Side-chain changes in a minibinder for a Leptospira DUF1795 protein

The starting design is a 67-residue minibinder that meets its target, a DUF1795 domain-containing protein from Leptospira, with two helices and the loop between them. All structures and outcomes described here are computed predictions, and none is a measurement.

Target sequence: MIRKILITYVIFNILCIFDLYSQENTELPAPPDGYQWLSLKEIKGFILKPKNYFFKTEVKDQTTAYFVTKEDIGKIGKFKTGLSVNVVRGLKNKKAIDLVASYYESYKLKQNLLSSDRITMDVFDGIRIRFVDTNEAENEKVRQEILFLANTKTNTFYIISFEYPEKDASASAKVGPTILNNLSLETEI

Starting binder: MSESEEDEELRRIIADVLYLRNGRRPRPYSDKQKVEYLRMMLAAFGIDASGMTDEDLLRLWNEFTSR

Computed backbone of the complex, before any changes:
Amino acid sequence: MIRKILITYVIFNILCIFDLYSQENTELPAPPDGYQWLSLKEIKGFILKPKNYFFKTEVKDQTTAYFVTKEDIGKIGKFKTGLSVNVVRGLKNKKAIDLVASYYESYKLKQNLLSSDRITMDVFDGIRIRFVDTNEAENEKVRQEILFLANTKTNTFYIISFEYPEKDASASAKVGPTILNNLSLETEI
Amino acid sequence: MSESEEDEELRRIIADVLYLRNGRRPRPYSDKQKVEYLRMMLAAFGIDASGMTDEDLLRLWNEFTSR
């Protein structure tokens, strides 16, 4: 019993030292098996990625998008399974929290809505929405989870979505929660 | 005039989000879904689209996602 606790403590400290050497943020825990930490450099954040998934950053005007996807969108241009983090900075004429409220009002009228939940964490305030869309061309159901978050300190707005075909749920359903529950966003961004 | 400038900025942000987030889907949304999502986004950003037809919105979607 005590020997197992000491070994776990030593392993954890070794991993923290290696993280310090290889990363800007020294507070990250060891990643779950099969995952690795990635830096969201433009927003000073961190995200988990399955080792066999692909990562891409795209920037357009006021919006930075990060993709963690089963498909390589750099080669294919599209993905079926994956997560995006869309960050809108520099809102001049709209409060991010008002966008959150407006999105909630729009989505609660959606017929295929499964659930909605409030999220409040530090300076972040938002909603989590789950629903199922149908790709009518393929008659294929796509499970979606979207977080609309406001940083109430900086007025930064986030749209974070995870999606996968429902037929792939056994392989894909746990990936979204693993990434989303460990997403690290900087409060000053 | 500030409302016109605000509307233009908000439309640009919507276009960026649609291009970056929704343009990467493996298969296109149906026309019905595009209209639904775009009306939801425009409403969320406070842009009045009540005078736009579904055909108007489909044209706008194509403009936003074809960049």

The binder's first helix lies across the target's strands, with L20 near target A65 and R24 reaching target E58 and F79. The connecting loop passes target K80 and E163. The second helix sets M40, A44 and F45 against the target helix bearing Y103. Each trial alters the binder and is compared with the parent sequence, the best design up to that point.

Trial 1 makes the substitutions I13->F and A43->G, and is predicted to impair binding. In the parent sequence, binder I13 rests against target Q62 and V88, while A43 only grazes the target helix. The variant cannot be placed reliably on the target, so contacts offer no explanation. A ring may crowd position 13, or glycine may loosen the second helix. Neither substitution is kept.

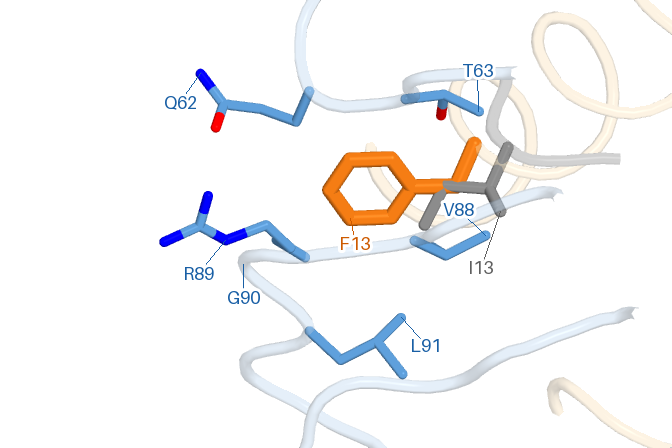
I13->F near target Q62, V88 and L91, with the old side chain gray, the new one orange and target residues blue. Throughout, dashed lines are the polar contacts of just the one model drawn; a bond that most other predictions lack is treated as absent in the text.

Trial 2 combines A44->Y with G46->E and ranks lower. Binder A44 lies against target S102 and Y103, and G46 brushes target K94. Here too the model leaves the binder's position uncertain. Tyrosine may be too bulky where a methyl group meets the target helix, though the glutamate could also be responsible. The parent sequence stays.

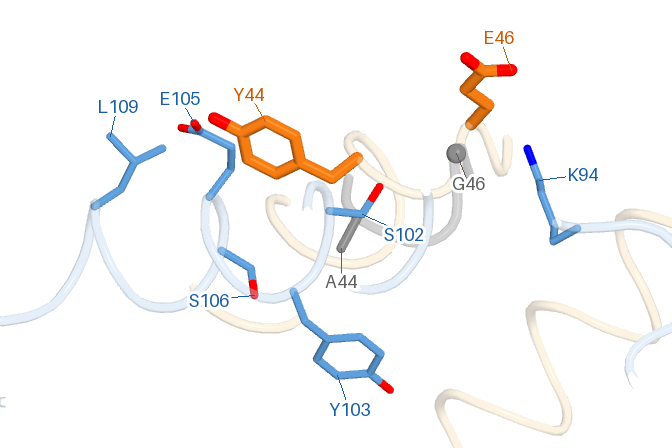
A44->Y and G46->E beside target K94, S102, Y103 and S106.

Trial 3, R27->H, is predicted to stabilize the complex. The arginine forms a salt bridge with target E138 but also sits near the positive charge of target K80. Histidine gives up that bridge and hydrogen-bonds to target N135. Since it is shorter and mostly neutral, it plausibly relieves repulsion while keeping a polar contact. H27 joins the parent sequence.

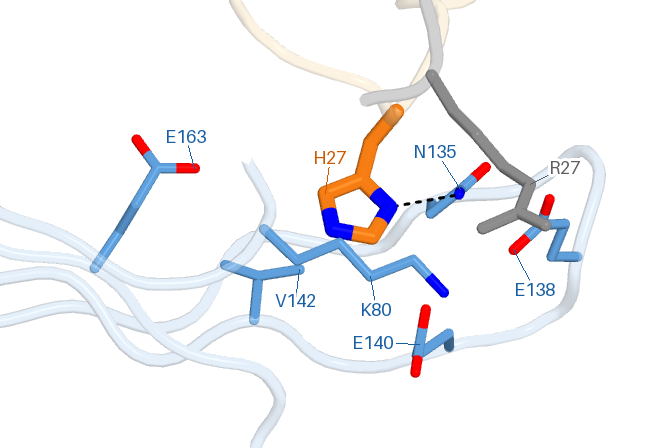
R27->H among target K80, N135 and E138.

Trial 4 introduces E9->F and R21->Y, and comes out far ahead in the prediction. At binder position 9, hydrogen bonds to target K92 and N93 give way to a ring lying against target Q62 and K92. Binder R21 touches target N86 and hydrogen-bonds to S161, whereas tyrosine covers N86, I159 and S161 and bonds to Q144. Both substitutions replace a flexible charged group with an aromatic one, which may be cheaper to bury. Their separate shares are unknown, and both are carried forward.

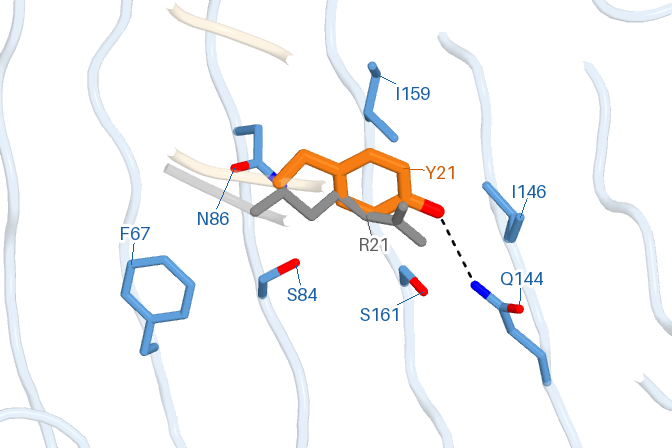
R21->Y with target N86, Q144, I159 and S161.

With P28->K in trial 5, predicted binding is essentially unchanged. Proline and lysine both touch target A137, and the new charge finds no partner. Binder S30 and Q33 pick up contacts with target E136 to no evident benefit, so the parent sequence keeps its proline.

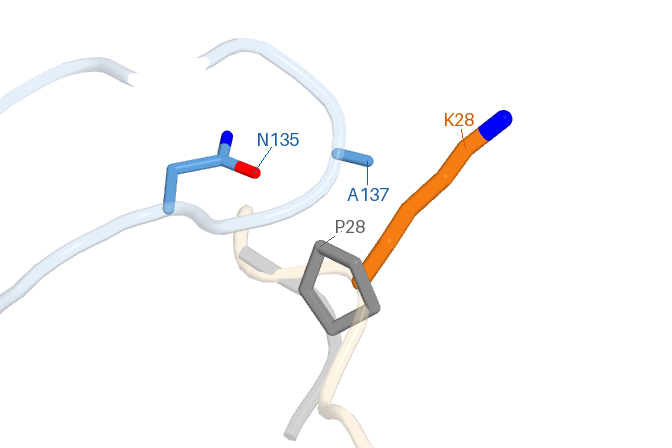
P28->K next to target N135 and A137.

Trial 6 tries Q33->Y and ranks about level. In the parent sequence, the glutamine only skims target D133, T134 and E136, and tyrosine makes no lasting contact. With little to lose or gain at this position, Q33 remains.

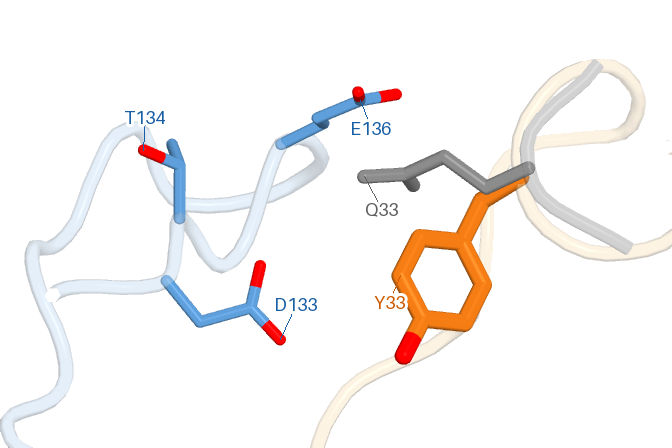
Q33->Y near target D133, T134 and E136.

Trial 7 pairs F9->Y with R24->N and is predicted to destabilize the complex severely. Binder Y9 preserves the ring's contacts and adds a hydrogen bond to the backbone of target G90. Binder N24 still touches target F67 and F79, but loses arginine's salt bridge to E58 and its hydrogen bond to the G77 backbone. The shortened reach at position 24 is the likelier cause, although it is not tested alone. Both substitutions are dropped.

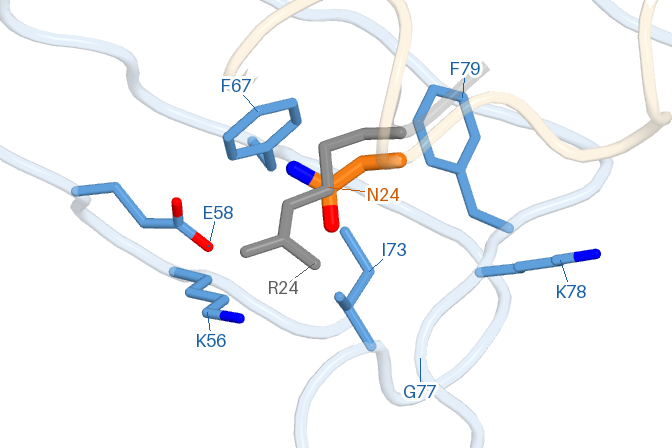
R24->N among target E58, F67, G77 and F79.

In trial 8, P26->G, M40->I and M41->S together are predicted to improve binding greatly. Binder P26 leans on target F79, K80 and E163, while glycine makes a backbone hydrogen bond with F79, perhaps because it is more flexible and has the amide hydrogen that proline lacks. Binder I40 retains methionine's contacts with target Y103 and S106 and adds Y107. Binder S41 turns a glancing contact with target Y103 into a hydrogen bond. Meanwhile, binder Y21 leaves target N86 and I159 and bonds to E163. Any of these changes could contribute, and all three substitutions enter the parent sequence.

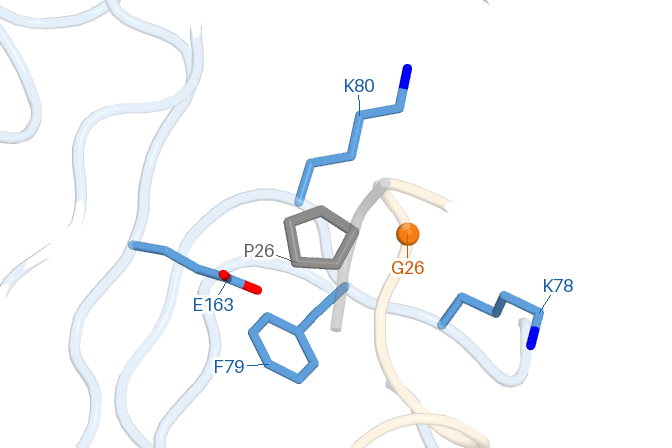
P26->G alongside target K78, F79, K80 and E163.

Trial 9, S4->T, is expected neither to help nor to hurt. Neither side chain stays in touch with the target, so the extra methyl group has nothing to rest on. S4 is retained.

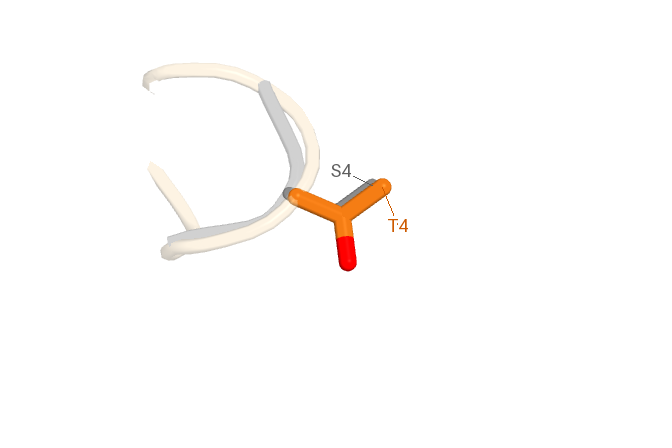
S4->T, with no target residue close enough to be drawn.

Trial 10 brings R24->S and G46->Y, and comes out behind in the prediction. Binder S24 stays against target F67, I73 and F79, but cannot reproduce the salt bridge to E58 or the hydrogen bonds to the I73 and G77 backbones. Binder Y46 gains contacts with target K94, D98 and L99, where glycine hardly engaged. As in trial 7, the result suggests that arginine's long, charged side chain matters, though a cost from the tyrosine cannot be excluded. The parent sequence stands.

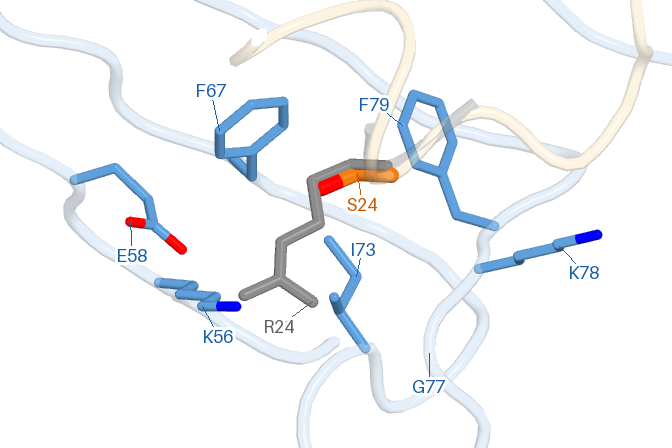
R24->S with target E58, F67, I73, G77 and F79.

The substitutions of trial 11, L20->Q and H27->Y, are expected to hurt binding. Binder L20 nestles among target E58, K60, T63 and A65, and glutamine withdraws from that patch. In the current parent sequence, H27 touches target K80, V142 and P165 and bonds to the K80 backbone. Tyrosine spreads further and trades that bond for one to target E140. Losing the leucine's nonpolar fit may outweigh the larger ring's contacts, but the effects are not separated. Neither is adopted.

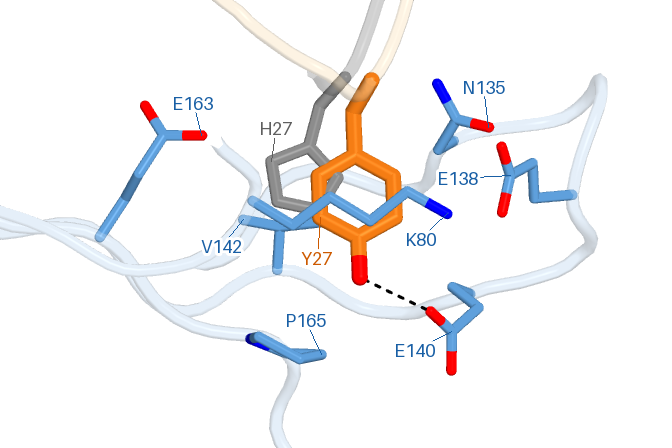
H27->Y among target K80, N135, E140, V142 and P165.

For trial 12, R25->N and S41->I leave the prediction about where it was. Binder N25 replaces a salt bridge to target E163 with a hydrogen bond to the same residue. Binder I41 loses serine's bond to target Y103 and scarcely meets the ring. Unless the two effects cancel, neither original interaction seems essential. The parent sequence is unchanged.

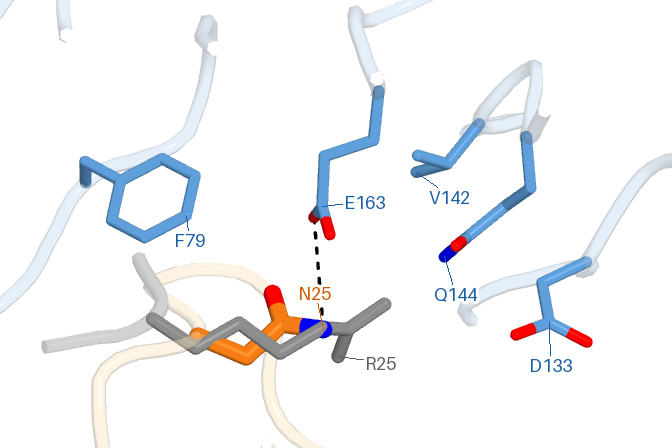
R25->N near target F79, Q144 and E163.

Trial 13 applies E6->N, S41->I and F45->M, and ranks far lower. Binder position 6 loses its hydrogen bond to target N93, and position 41 its bond to target Y103. Binder F45 lies against target L99 and Y103 with a backbone hydrogen bond to K94, while methionine keeps only the Y103 contact. Because S41->I is tolerated in trial 12, suspicion falls more on positions 6 and 45. All three substitutions are discarded.

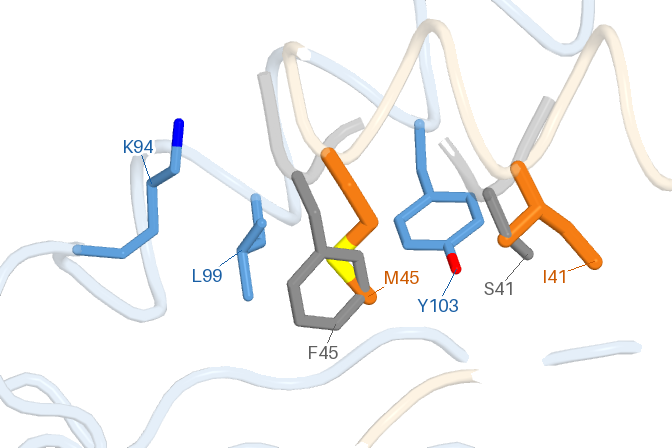
F45->M and S41->I facing target K94, L99 and Y103.

In trial 14, E36->D and F45->K are predicted to impair binding sharply. Aspartate, one carbon shorter, loses binder E36's salt bridge to target K110. Binder K45 touches target L99 and hydrogen-bonds to Y103, but removes the ring and brings a charge to a largely nonpolar patch. Together with trial 13, this suggests a preference for phenylalanine, although neither trial isolates it. E36 and F45 stay.

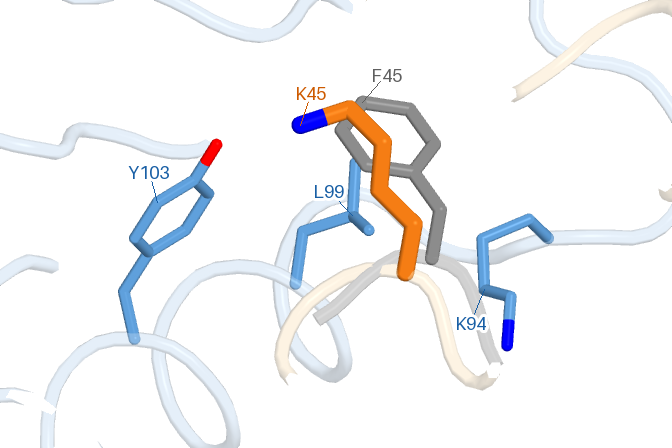
F45->K beside target K94, L99 and Y103.

Trial 15, with G23->D, H27->N and S41->I, ranks below the parent sequence. Binder D23 keeps the backbone hydrogen bond to target K78. Binder N27 holds on to target K80 and V142 and bonds to E163, but no longer reaches P165. Binder I41 touches target Y103 without serine's hydrogen bond, and binder F45 loses contact with that ring. These modest shifts point to no single cause, and none of the substitutions is kept.

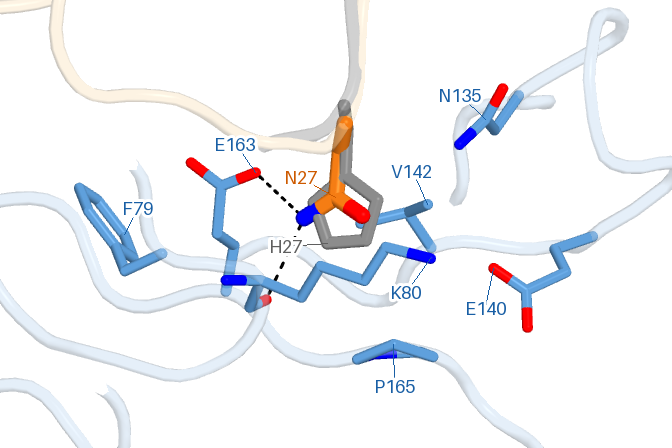
H27->N with target K80, V142, E163 and P165.

The best design overall comes from trial 8 and carries E9->F, R21->Y, P26->G, R27->H, M40->I and M41->S. It ranks far above the start, and its interface is predicted with confidence.

Final binder: MSESEEDEFLRRIIADVLYLYNGRRGHPYSDKQKVEYLRISLAAFGIDASGMTDEDLLRLWNEFTSR

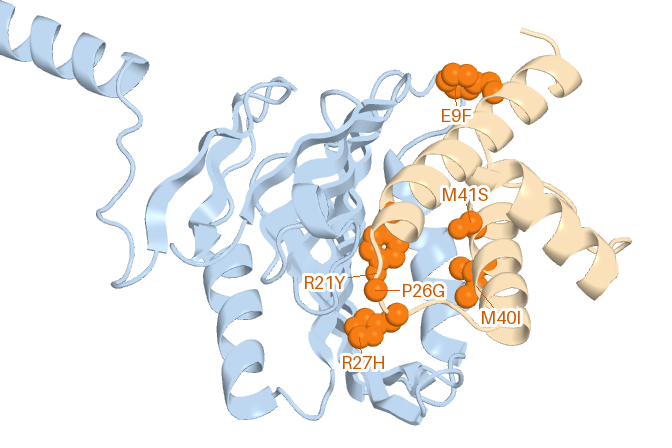
The whole final complex, with the target pale blue, the binder pale orange and side chains that differ from the start as orange spheres.

Along the binder's first helix, the predictions favor aromatic side chains at 9 and 21, leucine at 20 against the target's strands, and arginine at 24, long enough to reach target E58 and the G77 backbone. In the binder's loop, they favor glycine at 26, bonded to the backbone of target F79, and histidine at 27 beside target K80. On the binder's second helix, they favor I40, a small residue at 44 and F45 around target Y103, with E36 reaching target K110. Serine at 41 accompanies these but appears replaceable, and the changes tried at binder positions 4, 28 and 33 make little difference.

The predictions argue against shortening binder R24 or E36, making position 20 polar, adding bulk at 13 or 44, removing the ring at 45, and placing arginine at 27 next to target K80. Among these preferences, only histidine over arginine at 27 is tested alone. The others are inferred from substitutions made in combination.